The target is an HTH marR-type domain-containing protein from unclassified Bacteroidota, with this sequence: MKKTIDVMKEKRTVSVEVKNRIKAFNKLKKLILNSLKSGEKTIPEIAKELELDSDAVTYNLMTLLKYGFIVTGEIDDDDEYYYYKLKEKK

The starting design is a minibinder of 91 residues: MSEELRIIKKIREIVKEFPVDNEEAVYDLMQALDEYGLTTLPERDPETGEPILALQYKDVVSAEPIDEDNVEEYKEVIEEALDEFEEEFSQ

A model of the two together, with the target as the first chain:
């Protein structure tokens, strides 16, 4: 018996905005993860090293944290910024 | 076959064999695929607010609706994107 007709989710055209978001995310992810290879850093340190706006770094870094690419470390000496570091390899 | 197609087929093997039974396993899969150049990003449709899964391999992007609470659907959506990528790189 042939399988039932596949009831597929209707394919959706990918909006330009979504395409731009994932491309921007992918680019910044590579820069941020590479920056953290040398050790843990705060958001201002990453933004300074990469010459990026700290808001852009913050947004991308929160996404990386959510999906487990990085973890938080200790808060800095001024209790102002957390350090971030690469997740230990499993 | 091309190098892109070879890598996409390797990614498909990983997806098929990767156990996904909870949200943490989804994130582990996403990280494993990233090592082969497939970026996945959960997103929201900017017009409807509905959850989507965006995927990128090289310059090709796919986005599909997803039930974010259904962990098994993640592998299905990724496989659908892989079909699109294979088609793109078979030209």
């Amino acid at each position: 018996m042939k399988k039932t007709i596949d009831v597929m989710k209707e394919k959706r055209t990918v909006s330009v905005e979504v395409k731009n978001r994932i491309k921007a995310f992918n680019k910044l992810k590579k820069l941020i993860l590479n920056s953290l290879k040398s050790g843990e850093k705060t958001i201002p340190e990453i933004a300074k090293e990469l010459e990026l706006d700290s808001d852009a770094v913050t947004y991308n870094l929160m996404t990386l944290l959510k999906y487990g690419f990085i973890v938080t470390g200790e808060i800095d000496d001024d209790d102002e910024y957390y350090y971030y570091k690469l997740k230990e390899k499993k | 076959m091309s190098e892109e197609l070879r890598i996409i087929k390797k990614i498909r093997e990983i997806v098929k064999e990767f156990p996904v039974d909870n949200e943490e396993a989804v994130y582990d899969l996403m990280q494993a695929l990233d090592e082969y150049g497939l970026t996945t990003l959960p997103e929201r449709d900017p017009e409807t607010g509905e959850p989507i899964l965006a995927l990128q391999y090289k310059d090709v992007v796919s986005a599909e609706p997803i039930d974010e609470d259904n962990v098994e659907e993640y592998k299905e959506v990724i496989e659908e994107a892989l079909d699109e990528f294979e088609e793109e790189f078979s030209q």

The site is mostly helical. One stretch of the target presents the nonpolar Val18, Ile22 and Phe25 among Glu17, Lys19, Arg21, Lys23, Asn26 and Lys29, with Val14 in the preceding loop. A second patch includes the target's Tyr67, Gly68, Phe69, Lys87 and Lys89. The binder meets the first region mainly with its strands and the second mainly with helix 2.

Every structure and effect described here comes from computation, with nothing measured in a lab. Each variant is made from the best design so far, called the template, and compared with it.

What happens when Q56L replaces a polar amide in strand 2 with a hydrocarbon side chain? The variant ranks far worse. In the template, the binder's Gln56 rests against the target's Ile22 and Lys23. Leucine might seem suited to that surface, but the variant cannot be placed reliably on the target, so there are no new contacts to explain the drop.

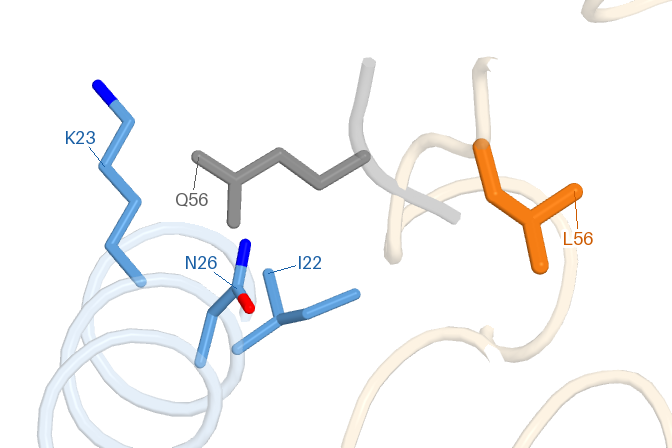
Q56L is shown with the old side chain in gray, the new one in orange, and the target's Ile22, Lys23 and Asn26 in blue. These views use one predicted model apiece and draw its polar contacts as dashes; the discussion ignores those that don't recur across predictions.

How does M30F in helix 2 fare alongside A63R and E64Q in strand 3? The combination is computed to be strongly unfavorable. The binder's Met30 normally touches target Tyr67 and its Ala63 touches target Val14, while its Glu64 has no lasting partner. The variant's placement is uncertain. A long, positive arginine may suit this lysine-rich surface poorly, but the edits cannot be judged separately.

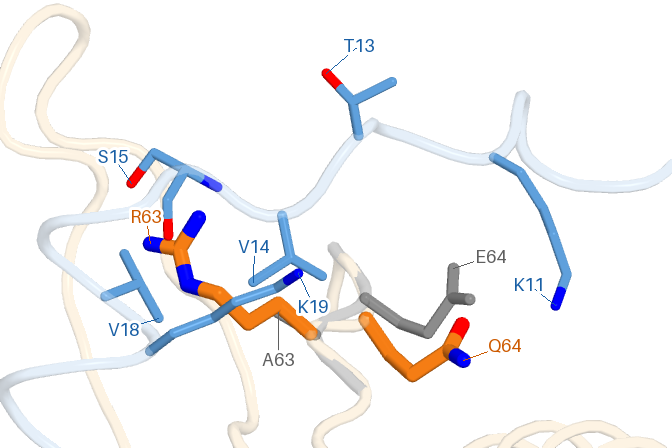
A63R and E64Q are shown with target residues including Val14, Val18 and Lys19.

What does P46N do in a binder loop? It ranks worse. Pro46 lies against the target's Glu17 and Val18, whereas asparagine hydrogen-bonds to target Arg21, as the backbone of binder Arg44 now does too. Meanwhile, binder Thr39 loses contact with the target's Ile22 and Phe25. The added hydrogen bonds apparently do not repay the lost packing.

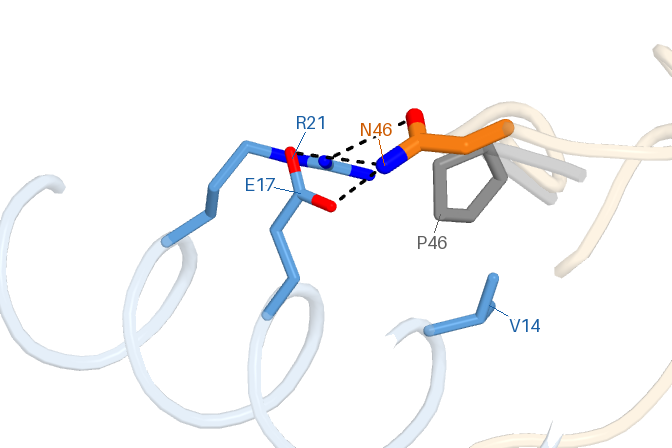
P46N is shown with the target's Val14, Glu17 and Arg21.

What if strand 2 takes E50T and Q56W while strand 3 takes A63F? This variant ranks far worse. Binder Glu50 has no steady partner, but the other edits put large rings where the template meets the target's Ile22, Lys23 and Val14. No dependable complex emerges, and crowding is only one possible cause.

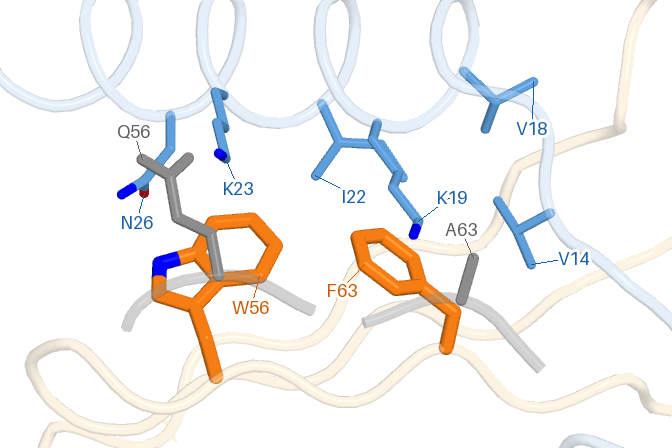
A63F and Q56W appear with target residues including Val14, Ile22 and Lys23.

How do Q31M in helix 2, E43Q in strand 1 and A63G in strand 3 work together? They are computed to be highly unfavorable. Binder Gln31 hydrogen-bonds to the backbone of target Tyr67, binder Glu43 forms a salt bridge with target Arg21, and binder Ala63 touches target Val14. The edits remove the amide, charge and methyl group involved, and any of these losses could contribute to the unresolved docking.

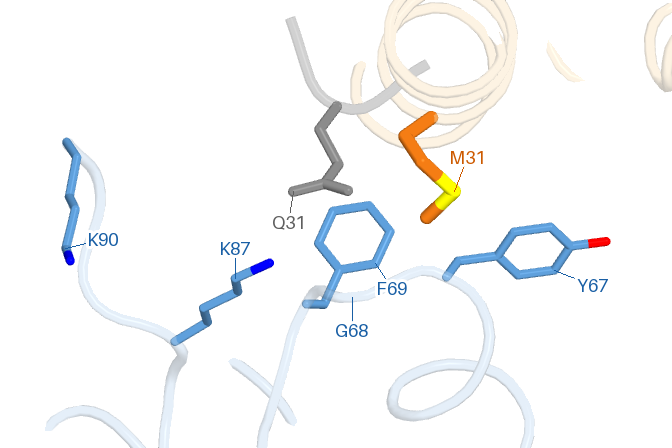
Q31M appears with target residues including Tyr67, Gly68 and Phe69.

What comes of D59E, which lengthens an acidic loop residue by one carbon? It ranks far worse. The binder's Asp59 only grazes target Lys23, yet with glutamate the complex is no longer predicted with confidence. So faint a contact does not explain the result.

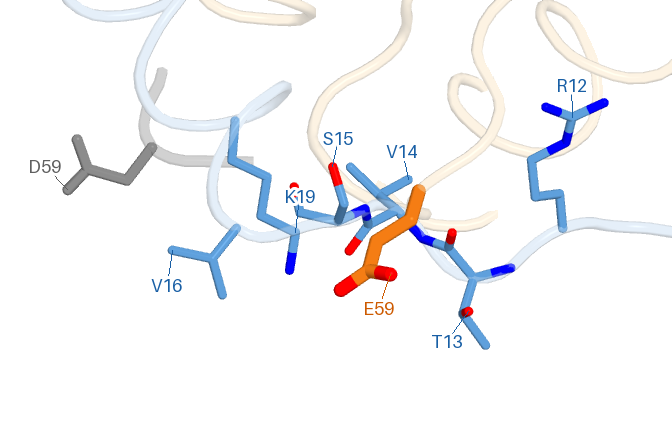
D59E is shown with target residues including Arg12, Val14 and Lys19.

What comes of E43D, which shortens an acidic residue in strand 1 by one carbon? It ranks better and becomes the template. Aspartate keeps the salt bridge to target Arg21. The backbone of binder Arg44 gains a hydrogen bond to that same arginine, and binder Gln56 gains one to target Asn26. The shorter acid may hold Arg21 where the binder's backbone can also reach it.

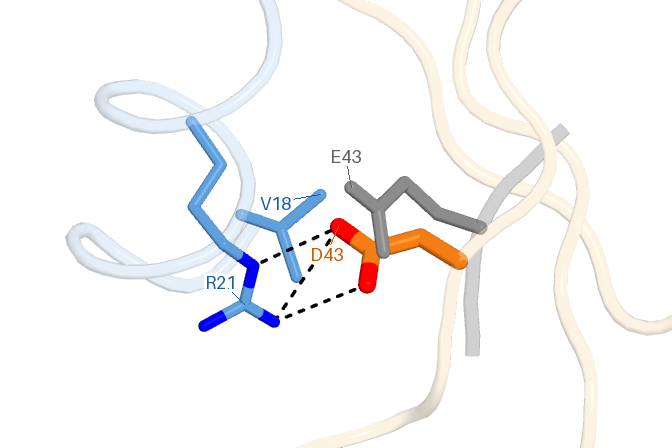
E43D is shown with the target's Val18 and Arg21.

How does strand 3 respond to V61L? The edit is computed to be strongly unfavorable. The binder's Val61 nestles among the target's Lys19, Ile22 and Lys23, and the leucine variant finds no convincing placement. Valine is compact and well suited to strands, so its shape may matter as much as its nonpolar character.

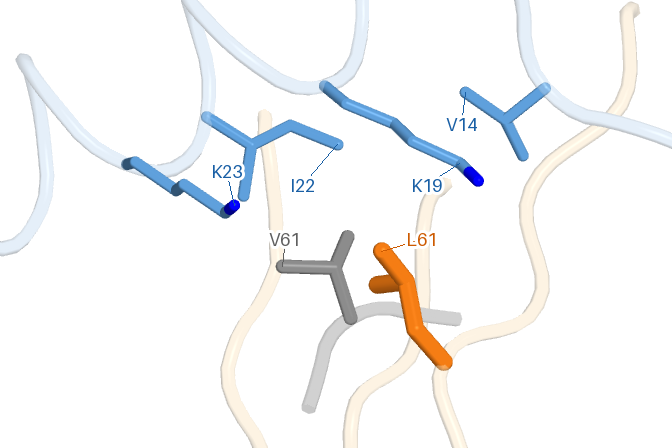
V61L appears with the target's Val14, Lys19, Ile22 and Lys23.

What is the effect of trimming a side chain in helix 3 with V77A? The variant ranks far worse. Binder Val77 makes no sustained contact with the target, so the interface does not explain why the docking becomes uncertain. Valine might instead support the binder's own fold.

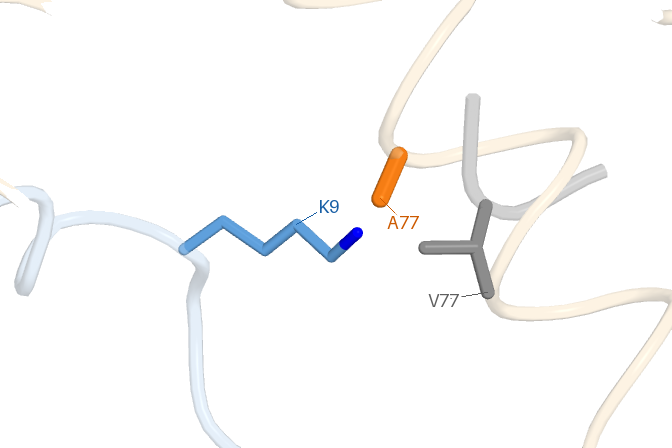
V77A is shown with the target's Lys9.

What about Y27D in helix 2, I52W in strand 2 and V61N in strand 3? Together they rank far worse. The original side chains cover the target's Tyr67, its Val18 and the area around its Ile22, respectively. Added polarity at positions 27 and 61 or bulk at 52 could disturb that packing, but the variant has no trustworthy pose and the edits are not separated.

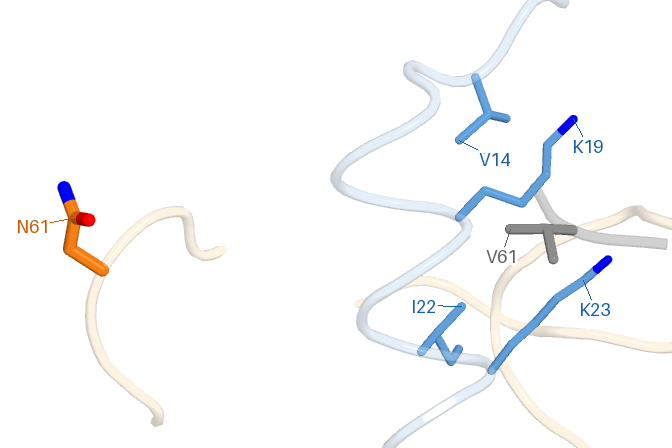
V61N is shown with the target's Val14, Lys19, Ile22 and Lys23.

What follows when D34I makes an acidic position in helix 2 nonpolar? The edit is computed to be highly unfavorable. Binder Asp34 pairs with the charge of target Lys29 and touches target Phe69, while isoleucine finds no steady partner. The binder shifts and makes some new contacts, including Met30 against target Phe69, but its Gln31 loses the hydrogen bond to target Tyr67. The salt bridge probably helps position the helix.

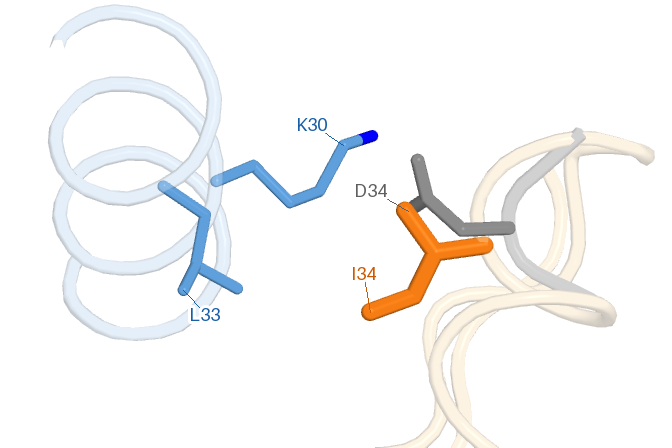
D34I appears with the target's Lys30 and Leu33.

How does A54E, which adds a charge to strand 2, turn out? It ranks far worse. The binder's Ala54 sits against target Ile22, and the variant yields no reliable arrangement of the two proteins. Glutamate may be too large here, and its charge would be costly to bury against a hydrocarbon.

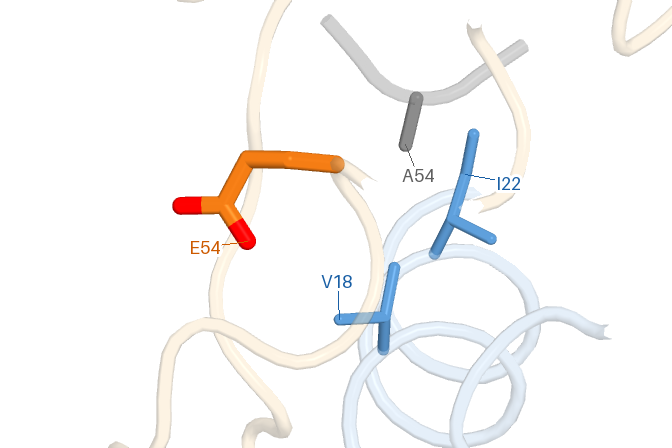
A54E is shown with the target's Val18 and Ile22.

And what of a nonpolar ring at the same position, A54F? This also ranks far worse. Phenylalanine keeps the contact with target Ile22 and reaches target Val18, but the binder moves. Its Thr39 comes away from the target's Ile22 and Phe25, and its Leu41 also leaves Ile22. Taken together, the two replacements suggest that position 54 needs to be small.

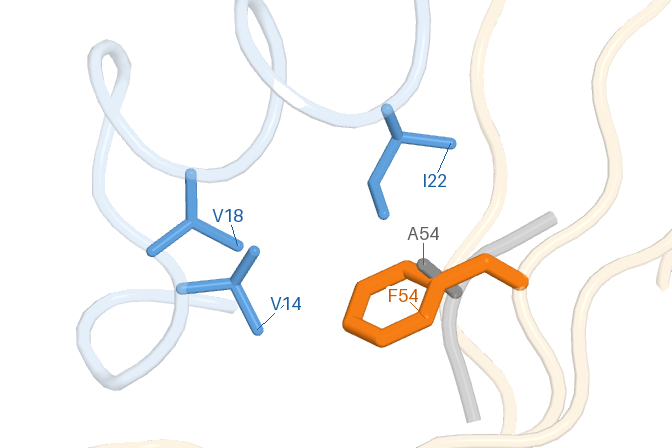
A54F is shown with the target's Val14, Val18 and Ile22.

What does E84I do in helix 3? It is computed to be favorable and joins E43D in the template. Binder Glu84 only brushes target Arg12, and isoleucine has no persistent target contact, so the contacts leave the gain unexplained.

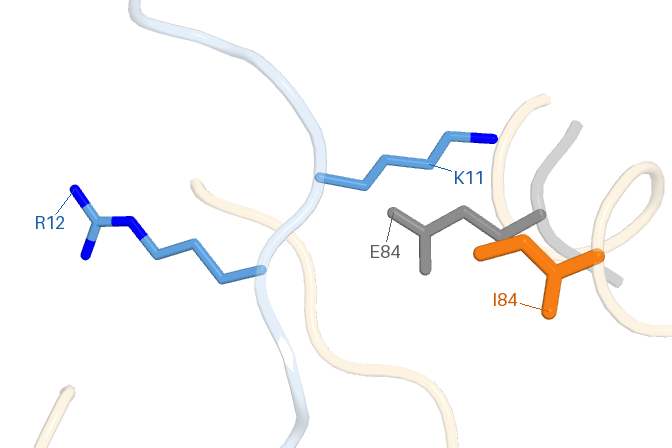
E84I appears with the target's Lys11 and Arg12.

How do D28E in helix 2, T40V in strand 1 and S62A in strand 3 fare as a set? The variant ranks better, and all three edits are carried forward. Position 28 gives up a salt bridge to target Lys87, position 40 loses a glancing contact with target Phe25, and position 62 still just reaches target Val14. Binder Pro46 also leaves target Ser15. These losses do not explain the gain. Valine's preference for strands might help, but no single edit can take the credit.

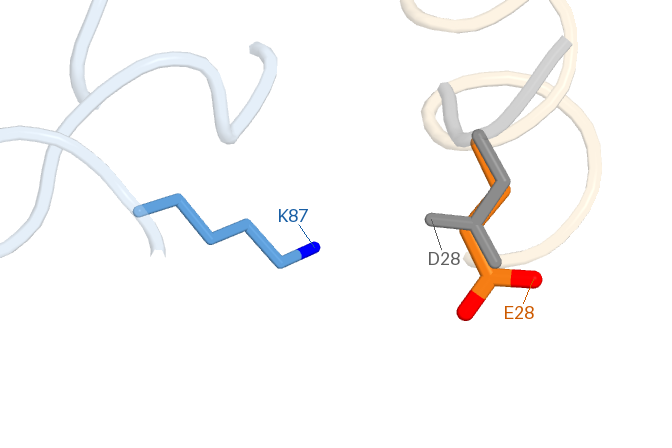
D28E is shown with the target's Lys87.

What does Q56L do on this template? It ranks about the same and is not kept. Leucine loses the glutamine's hydrogen bond to target Asn26 but lies against that residue as well as the target's Ile22 and Lys23. The same edit ranks far worse on the starting design, so an edit's effect can depend on the rest of the sequence.

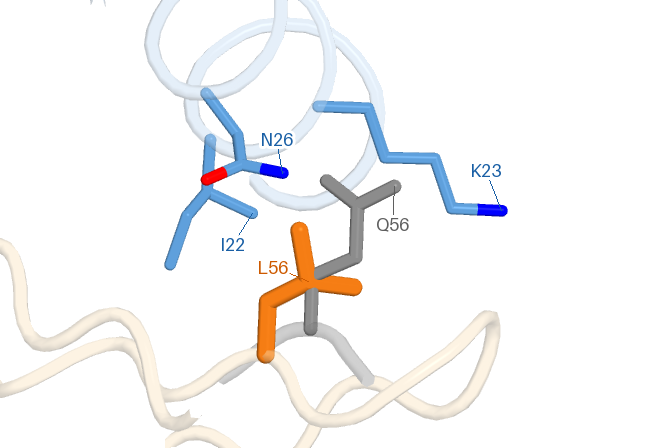
Q56L appears with the target's Ile22, Lys23 and Asn26.

What happens when M30Y puts an aromatic ring on helix 2? The edit is computed to be unfavorable. Tyrosine touches target Tyr67, as methionine does. Farther away, binder Arg44 loses its backbone hydrogen bond to target Arg21, and binder Pro46 trades target Val18 for Ser15. The stiffer side chain may alter how the whole binder sits.

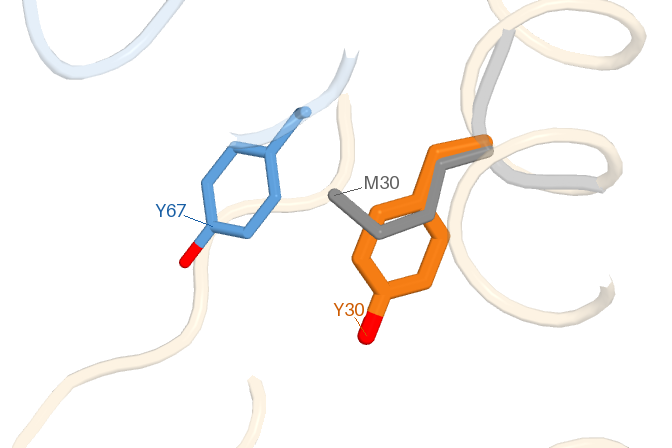
M30Y is shown with the target's Tyr67.

How does Y27F in helix 2 combine with P46R in a loop and Q56N in strand 2? The variant ranks worse. Binder Phe27 keeps the contact with target Tyr67, and binder Asn56 retains the target's Ile22 and Asn26 but loses Lys23. At position 46, packing against the target's Glu17 and Val18 gives way to a positive charge near its Arg21. Repulsion is plausible, although that edit is not tested alone.

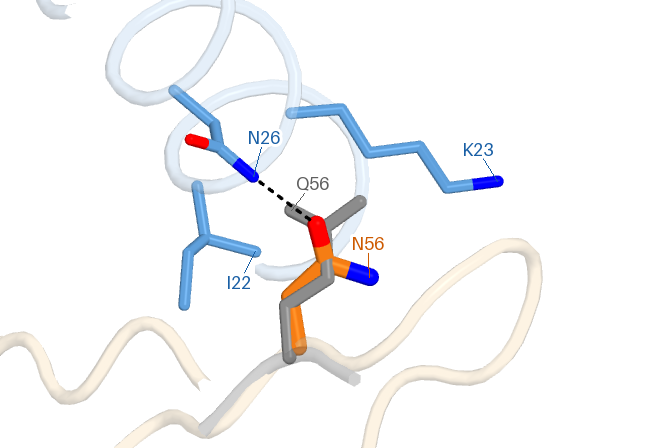
Q56N is shown with the target's Ile22, Lys23 and Asn26.

The best design overall carries D28E, T40V, E43D, S62A and E84I. It ranks far better than the start and has a confidently predicted interface. Its sequence is: MSEELRIIKKIREIVKEFPVDNEEAVYELMQALDEYGLTVLPDRDPETGEPILALQYKDVVAAEPIDEDNVEEYKEVIEEALDIFEEEFSQ

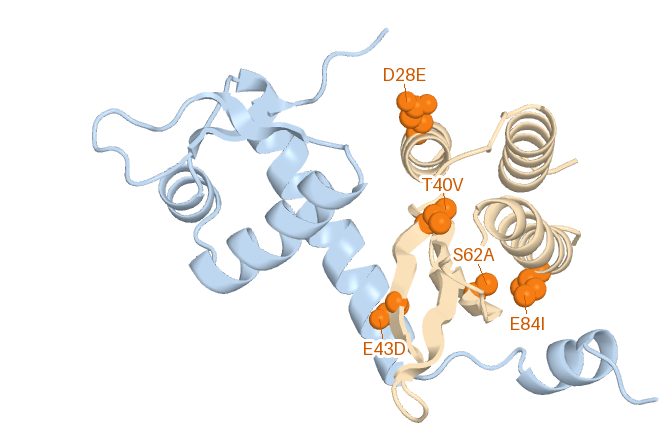
The whole final complex is shown with the target in pale blue, the binder in pale orange, and side chains that differ from the start as orange spheres.

Against this target, the predictions favor closely fitted nonpolar side chains over Val14, Val18, Ile22 and Phe25, supplied by the binder's Leu41, Pro46, Ile52, Ala54, Val61 and Ala63. Single edits most clearly support proline at 46, a small residue at 54 and valine at 61. The binder's Tyr27, Met30 and Pro42 cover target Tyr67, with methionine preferred to tyrosine at 30.

Around that core, the favored design offers acids to the target's positive charges. Binder Asp34 meets target Lys29, and binder Asp43, preferred to the longer glutamate, meets target Arg21. The binder's Glu35 and Glu87 also pair with the target's Lys89 and Arg12, though no edit tests them. Binder Gln31 hydrogen-bonds to target Lys87 and the backbone of target Tyr67 and Gly68, and binder Thr39 to the target's Asn26 and Lys29. Position 56 accepts glutamine or leucine in the final design, but glutamine is the safer choice across templates.

The predictions argue against adding bulk at 54 or 61, replacing the acid at 34 with a hydrocarbon and, more tentatively, placing a positive charge beside target Arg21. They also favor keeping the binder's Asp59 and Val77 despite their lack of firm target contacts, and preserving the close fit over target Ile22 and Phe25 even when an edit offers a new contact elsewhere.